# Mutating an antibody Fv against a phage integrase central domain-containing protein

The target is a phage integrase central domain-containing protein from Pseudomonadota, possibly just one domain of it.

Target sequence: MRLQEQNKPKIPTLEASARLVYESLLPGWKNPKHGKQWITTLEQYAFPTIGAISIDTITPAHIASVLQPIWLTIPETASRVKQRLHAVMA

Starting Fv, numbered sequentially along each chain: VH: EVQLVQSGAEVKKPGASVKVSCKASGYNFAIWRIHWVRQAPGQGLEWIGGILPAEGYTVYRRKFQGRVTMTADTSTSTVYMELSSLRSEDTAVYYCARSDSATGIYVWGQGTLVTVSS VL: DVQVTQSPSSLSASVGDRVTITCRSSQSIQRLAGRNPLSWYLHKPGKAPQLLIYEASNRASGVPDRFSGSGSGTDFTLTISSLQPEDFATYYCMQYYNDPYTFGQGTKVEIK

Co-folded model of the target and the binder:
């Protein structure tokens, strides 16, 4: 049993990375309320499935698992989720 | 390190309101959700709701909808939970807490005892 | 809403005993890659709850290795391999699969 792995290599999760990106975008929005749905859309549609996965291990299959359930039914939301995940993964 | 420090104990009469504060430090307060959880005497833990401070976006458990209001002040890194129309069954220790999607709730405030008695 | 139910509601055990507490969710909470957003907490009167286990089986920092978690989908278990005097407390599971987050009703562990 090791406690040491808890302390050192910290690859951020998708959620942690997304929130850092969100933080960097906040000053650029004219009205902070315009940015509100940026992160809450990810909270609703992405984080439940892939939020806890380390960013460096996310695959196209993970992205597909987020988008496929909503692609045909709410395509505008799916497009926003895709765009925002692309921004986080960059 | 992440810390959540809550306001002190409150004694209230039925029908009144209470507002508990939770001051955060050690992380970017604005972009992480804060939750409120309570425990009444002899009862289990009960989730009340949560708030995302930057947006003021709130989610409340249905049983508290209409009586609870959560607000945030990003200039002081403080979240407030206000519970109105208090009843004796609202007597509880109220905790604020922070979560992430990996660990769930993992940092807790020290708790605030709210006593509702006539 | 996802509900979680613990068993037993209470138990008495001696120092050194193996203790097992179960948590059952009303629907599967298993995510992609086999992740299960279920946590276990230890709660003593007058103290804030303490995270023991997250994602069903991961021990939180500083938690002794006598605590372990297992399970997936709907059935989860917290095991204390050798109960110590400081382990008397109430234990809760919590699901964080979806809002609202929900706790089990608690399991009170009493030590003789």
């Amino acid at each position: 049993m090791r406690l040491q792995e808890q302390n050192k290599p910290k690859i951020p999760t998708l959620e942690a990375s997304a929130r850092l990106v969100y933080e960097s975008l906040l000053p650029g929005w004219k009205n902070p309320k315009h940015g509100k749905q940026w992160i809450t859309t990810l909270e609703q549609y992405a984080f439940p499935t892939i939020g806890a996965i380390s960013i460096d291990t996310i695959t196209p299959a993970h992205i597909a698992s987020v988008l496929q359930p909503i692609w045909l039914t709410i395509p505008e939301t799916a497009s926003r989720v895709k765009q925002r995940l692309h921004a986080v993964m960059a | 390190e992440v810390q959540l420090v809550q306001s002190g104990a409150e004694v209230k009469k039925p029908g009144a309101s209470v507002k508990v504060s939770c001051k955060a430090s050690g992380y970017n307060f604005a972009i992480w959700r804060i939750h409120w959880v309570r425990q009444a005497p002899g009862q289990g833990l009960e989730w009340i709701g949560g708030i995302l401070p930057a947006e003021g976006y709130t989610v409340y458990r249905r049983k508290f909808q209409g009586r609870v209001t959560m607000t945030a002040d990003t200039s002081t890194s403080t979240v407030y939970m206000e519970l109105s129309s208090l009843r004796s069954e609202d007597t509880a220790v109220y905790y604020c807490a922070r979560s992430d999607s990996a660990t769930g709730i993992y940092v807790w405030g020290q708790g605030t005892l709210v006593t509702v008695s006539s | 809403d996802v509900q979680v139910t613990q068993s037993p509601s209470s138990l008495s055990a001696s120092v050194g005993d193996r203790v097992t507490i179960t948590c059952r969710s009303s629907q599967s909470i298993q995510r992609l890659a086999g992740r299960n957003p279920l946590s276990w907490y230890l709660h003593k009167p007058g103290k804030a709850p303490q995270l023991l286990i997250y994602e069903a089986s991961n021990r939180a920092s500083g938690v002794p290795d006598r605590f372990s978690g297992s399970g997936s989908g709907t059935d989860f278990t917290l095991t204390i391999s050798s109960l110590q005097p400081e382990d008397f407390a109430t234990y809760y599971c919590m699901q964080y699969y979806n809002d609202p987050y929900t706790f089990g009703q608690g399991t009170k562990v009493e030590i003789k």

All structures and binding effects here are model predictions, so experiments might show something different.

## CDR-H3, CDR-L1 and CDR-H2

Step 1 combines S to V at VH position 101 with L to K at VL position 32. Here's what the pair does to this binder: it lowers predicted affinity. CDR-H3 trades a hydroxyl for a branched hydrophobic group, and CDR-L1 gains a positive charge. Neither the starting Fv nor the variant has a reliable pose, so contacts can't explain the drop. The starting Fv remains the baseline, meaning the best design so far.

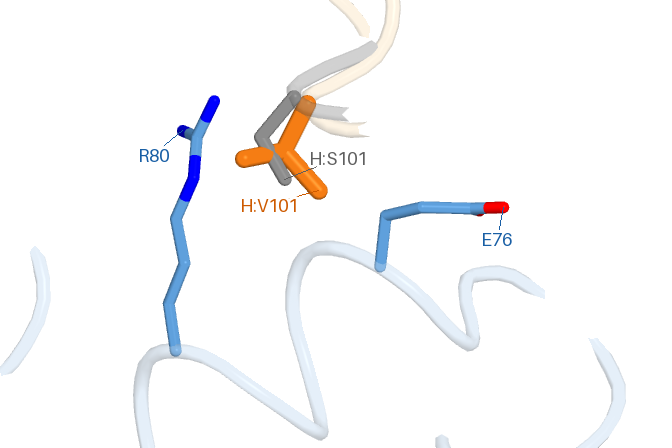
S to V at VH position 101 near target E76 and R80, with the old binder laid onto the new pose, the old side chain gray, the new one orange and target residues blue. These views use one predicted model apiece and draw its polar contacts as dashes; the description keeps to bonds found in a majority of the models.

Step 2, L to W at VH position 52, makes the Fv bind worse in the model. This puts a much bulkier side chain in CDR-H2, but with the placement still uncertain, there is no specific clash to blame. The leucine stays.

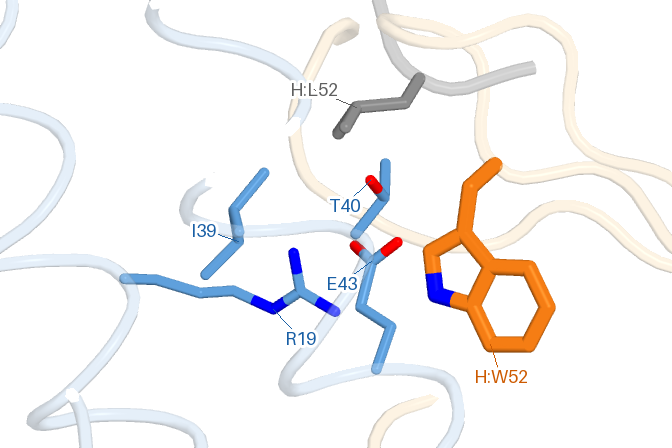
L to W at VH position 52, with target R19, I39, T40 and E43.

Step 3 pairs L to P at VH position 52 with Y to H at VL position 97, in CDR-L3. Relative to the baseline, the pair is predicted to disfavor complex formation. Proline restricts the backbone, and histidine is a smaller, more polar ring than tyrosine. With no trustworthy pose and neither mutation tested alone, the cause is open, and both are dropped.

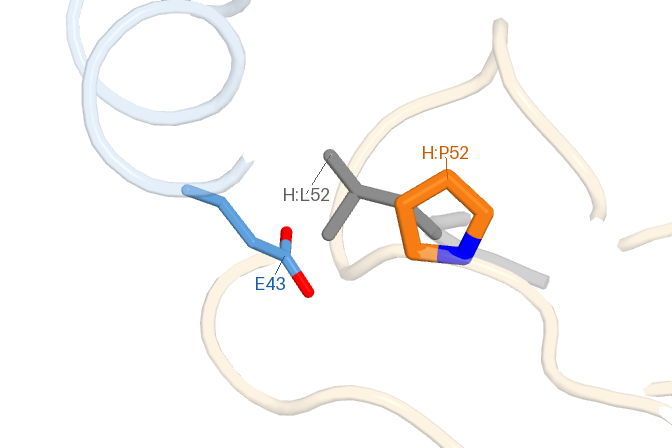
L to P at VH position 52 near target E43, with the old binder laid onto the new pose.

## CDR-L1 and CDR-H1

Step 4 is A to W at VL position 33, in CDR-L1. With it, the modelled association improves greatly, and the Fv now has a well-defined pose. VL W33 lies against target I53, A61, H62 and S65, and hydrogen bonds to S65. An indole offers a broad nonpolar face plus an NH donor, which plausibly suits this partly hydrophobic, partly polar patch and anchors the complex. This becomes the baseline.

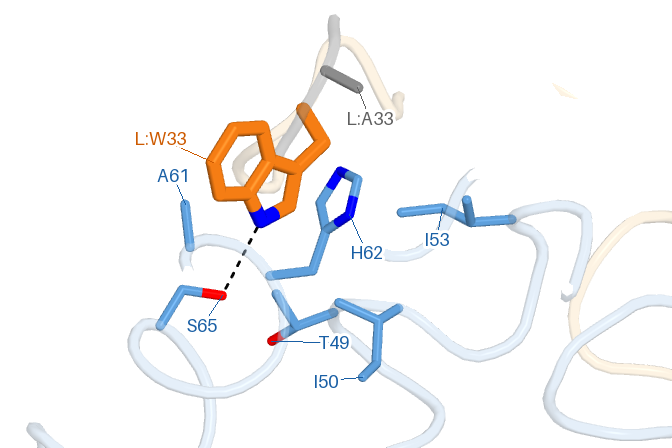
A to W at VL position 33, with target T49, I50, I53, A61, H62 and S65.

Step 5 is I to N at VH position 31, in CDR-H1, and its effect on predicted binding is strongly negative. In the baseline, VH I31 makes a backbone hydrogen bond to target R19 and rests against R19, Y22 and E23. With asparagine, the Fv can no longer be placed reliably. The tyrosine ring and the aliphatic stems of the charged residues probably need a nonpolar partner, so isoleucine stays.

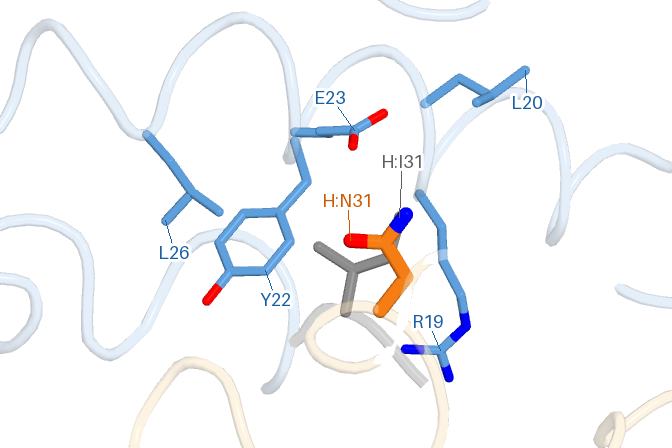
I to N at VH position 31, with the variant laid onto the earlier pose beside target R19, L20, Y22, E23 and L26.

Step 6, W to G at VL position 33, sharply lowers computed affinity. Glycine keeps no stable contact with the target, and the pose moves. VL L32 also comes away from target T49, while VL R35 gains a hydrogen bond to the T49 backbone. That bond apparently can't make up for the missing indole, and the baseline keeps its tryptophan.

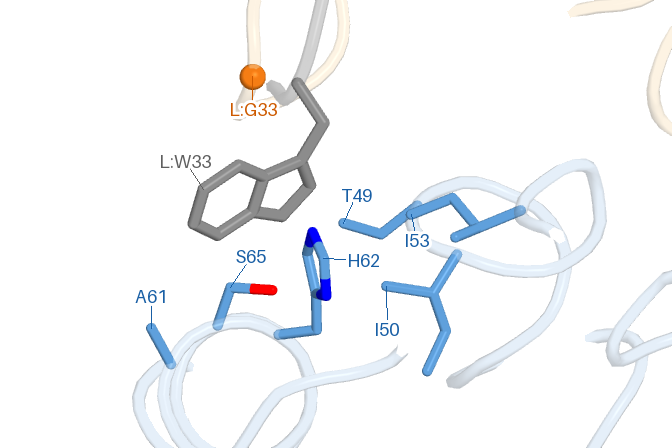
W to G at VL position 33, with target T49, I50, I53, A61, H62 and S65.

Step 7, W to I at VL position 33, is predicted to make the Fv bind far worse. Isoleucine touches target T49 and I53 but misses A61, H62 and S65, and its side chain can't hydrogen bond. VL L32 again loses target T49, and VL R31 replaces VL R35 in bonding to the target P48 backbone. Hydrophobicity alone seems insufficient without tryptophan's reach or its donor, so the baseline stands.

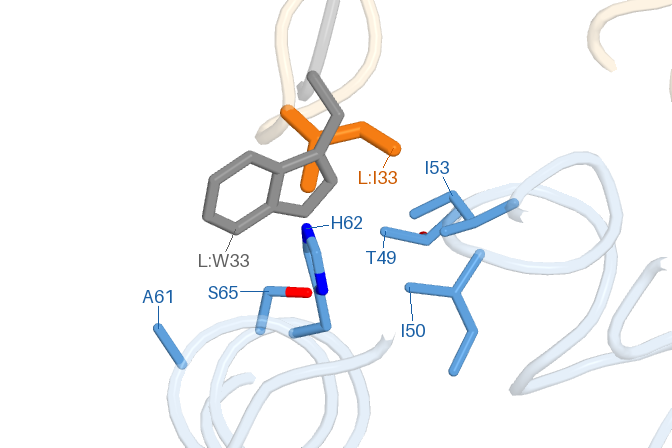
W to I at VL position 33, with target T49, I50, I53, A61, H62 and S65.

## Around CDR-H2 and CDR-H3

Step 8 is E to D at VH position 55, in CDR-H2. Compared with the baseline, it strongly disfavors the modelled complex. Aspartate keeps the hydrogen bond and packing with target Y22 but loses target K36. The pose shifts, and VH I31 loses its backbone bond to target R19 and its contact with Y22. VH D100 also moves away from the like charge of target E15, evidently too small a relief. Holding target Y22 with a shorter side chain may pull CDR-H1 out of place. Glutamate stays.

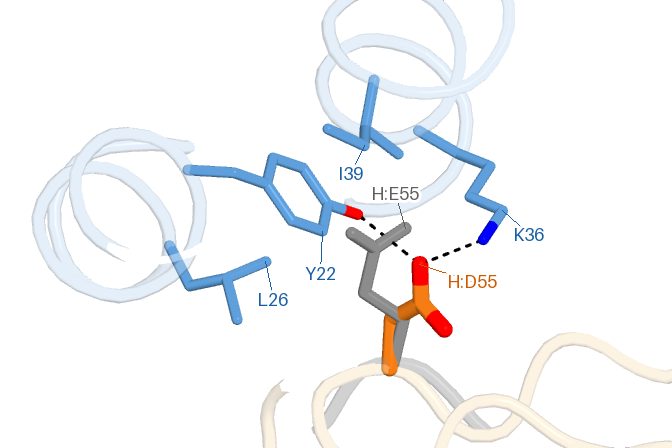
E to D at VH position 55 near target Y22, L26, K36 and I39, with the old binder laid onto the new pose.

Step 9 is S to D at VH position 101, and with it the predicted association deteriorates badly. The baseline serine hydrogen bonds to target E15 through both backbone and side chain, whereas the variant has no dependable pose. Repulsion is the likely reason, since this adds a carboxylate where VH D100 already sits close to target E15. The mutation is discarded.

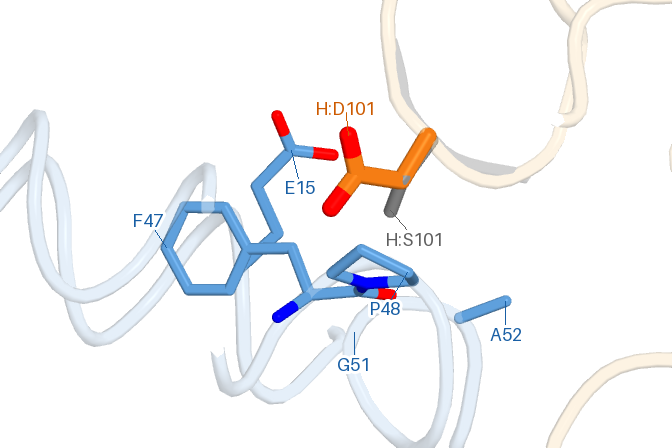
S to D at VH position 101, with the variant laid onto the earlier pose beside target E15, F47, P48, G51 and A52.

Step 10 is S to F at VH position 101, and the effect on computed binding is positive. Phenylalanine gives up the side-chain hydrogen bond to target E15, keeps the backbone one, and settles against target E15, E43, F47 and P48. Aromatic rings pack well with proline and with each other, so the added burial probably outweighs the lost bond. VH F101 joins the baseline.

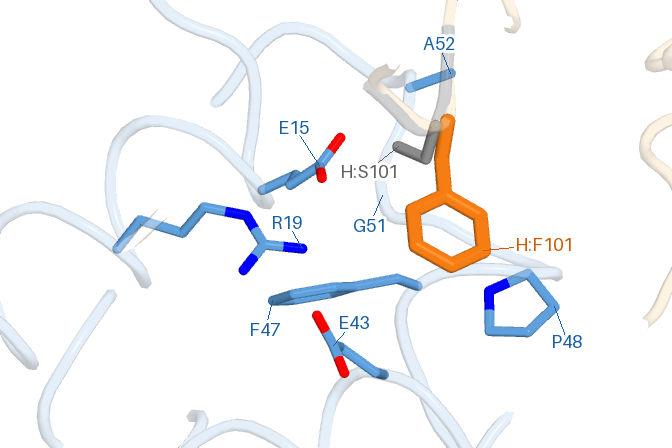
S to F at VH position 101, with target E15, R19, E43, F47, P48, G51 and A52.

Step 11 combines E to Y at VH position 55 with R to Q at VL position 35. Together they greatly lower predicted affinity. In the baseline, VH E55 touches and hydrogen bonds to target Y22, while VL R35 bonds to the target P48 backbone and leans on A52. The variant's placement is uncertain. Either the bulky ring or the shorter, neutral glutamine could be responsible, and neither is kept.

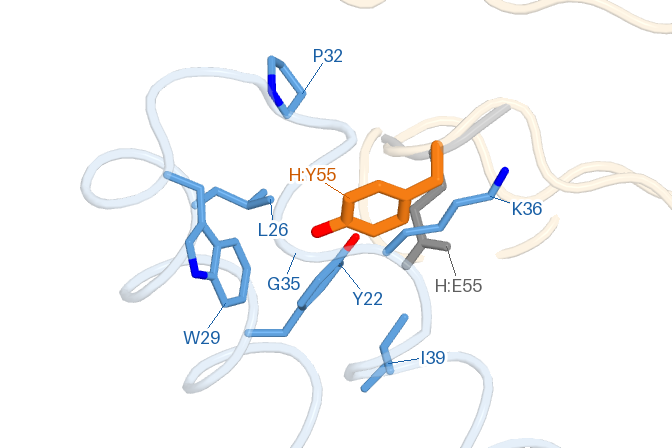
E to Y at VH position 55, with the variant laid onto the earlier pose beside target residues including Y22, L26, K36 and I39.

Step 12 makes two CDR-H2 mutations, A to M at VH position 54 and Y to D at VH position 57, and the Fv is expected to bind better. Alanine touches target Y22 and L26, whereas methionine touches only L26. Aspartate contacts target T40 as tyrosine does, and VH N28 stops packing against target E23. Flexible methionine may fit the leucine more snugly, but the contacts don't really explain the gain, and neither mutation can take the credit alone. Both enter the baseline.

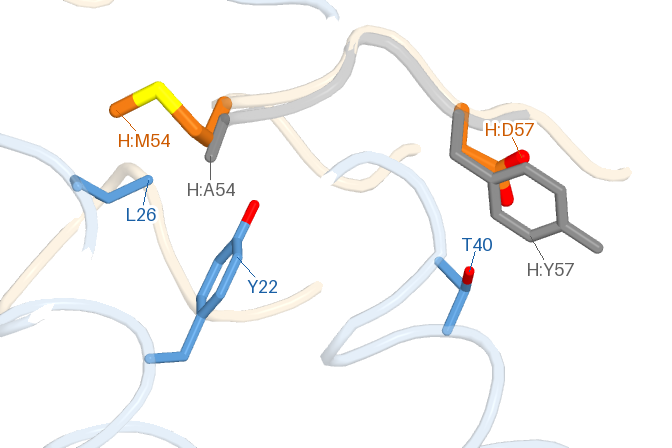
A to M at VH position 54 and Y to D at VH position 57, with target Y22, L26 and T40.

## Across the VH loops

Step 13 pairs I to L at VH position 31 with F to S at VH position 101. Against the baseline, this is predicted to disfavor complex formation heavily. Leucine keeps isoleucine's contacts. Serine regains its side-chain bond to target E15 and touches G51 and A52, but leaves F47 and P48. Elsewhere, VH R33 stops packing against target E43, and VL R31 gains a bond to the target P48 backbone. Step 10 points to the lost ring as one cause, though leucine may contribute. Both are rejected.

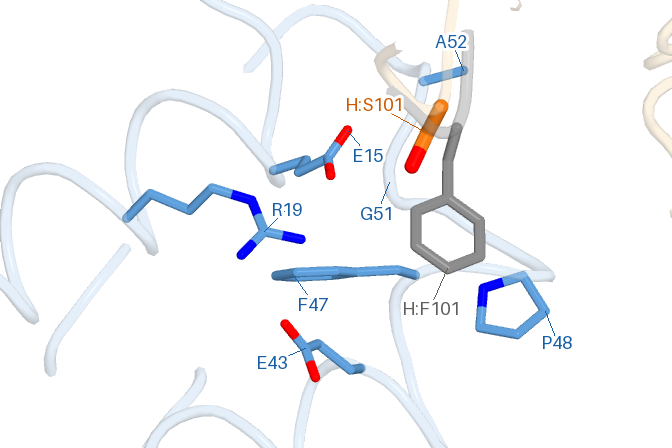
F to S at VH position 101, with target E15, R19, E43, F47, P48, G51 and A52.

Step 14 is L to H at VH position 52, and with it the modelled association weakens sharply. Leucine only grazes target R19, I39 and T40, and histidine only brushes target E43. The damage looks indirect: VH R33 loses both its salt bridge and its packing with E43, perhaps because the imidazole intrudes on that pair. VL R31 again gains a bond to the target P48 backbone, without rescuing the result. Leucine stays.

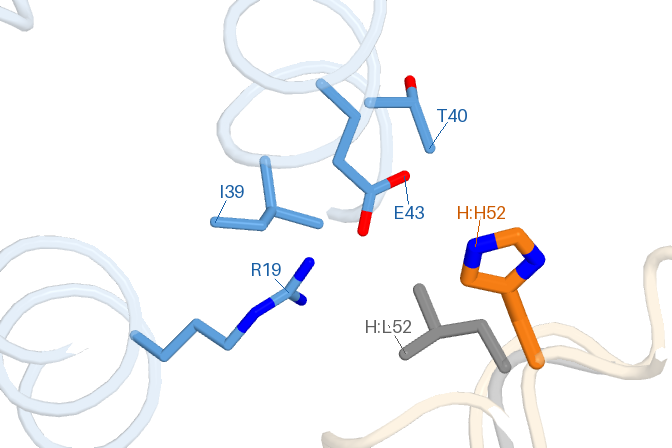
L to H at VH position 52, with target R19, I39, T40 and E43.

Step 15 is F to K at VH position 101, and its predicted effect on binding is negative. Lysine keeps the backbone bond to target E15 and still lies along E15 and F47, but it loses P48 and forms no salt bridge. VH D57 also ends up near the like charge of target E43. The lysine stem seems only a partial substitute for the ring, so phenylalanine stays.

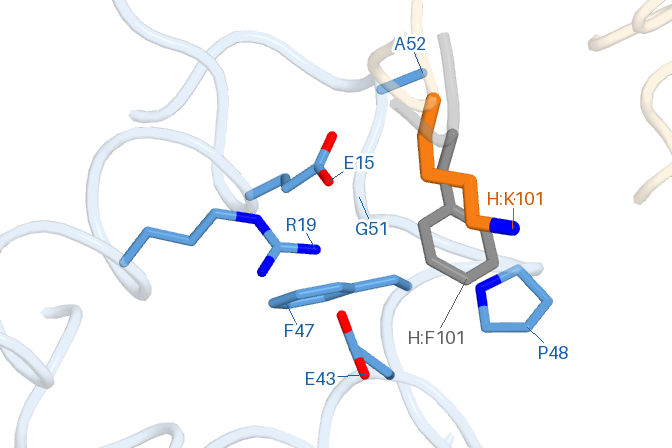
F to K at VH position 101, with target E15, R19, E43, F47, P48, G51 and A52.

## The whole interface

The best design is the baseline from step 12, carrying VL W33 and VH M54, D57 and F101. It is predicted to bind far better than the starting Fv, with a confidently modelled interface.

Final Fv: VH: EVQLVQSGAEVKKPGASVKVSCKASGYNFAIWRIHWVRQAPGQGLEWIGGILPMEGDTVYRRKFQGRVTMTADTSTSTVYMELSSLRSEDTAVYYCARSDFATGIYVWGQGTLVTVSS VL: DVQVTQSPSSLSASVGDRVTITCRSSQSIQRLWGRNPLSWYLHKPGKAPQLLIYEASNRASGVPDRFSGSGSGTDFTLTISSLQPEDFATYYCMQYYNDPYTFGQGTKVEIK

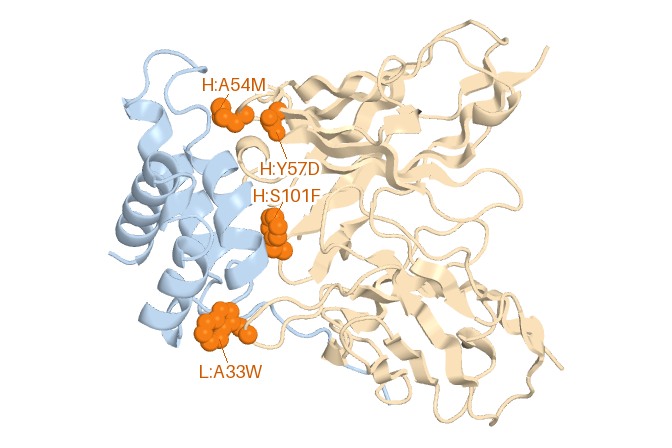
The final complex, with the target pale blue, the binder pale orange and side chains that differ from the start as orange spheres.

Above all, the predictions favor tryptophan at VL position 33, spanning target I53, A61, H62 and S65. At VH position 101 they favor an aromatic ring against target F47 and P48, with the backbone bonded to E15. Around target Y22 they prefer nonpolar isoleucine at VH position 31 and the full length of glutamate at VH position 55. VH M54 and D57 are supported only as a pair.

The models also favor preserving the salt bridge from VH R33 to target E43 and keeping leucine at VH position 52, despite its light contact. They argue against small or purely aliphatic replacements for VL W33, a short polar residue at VH position 31, and charge at VH position 101, especially another acid beside target E15.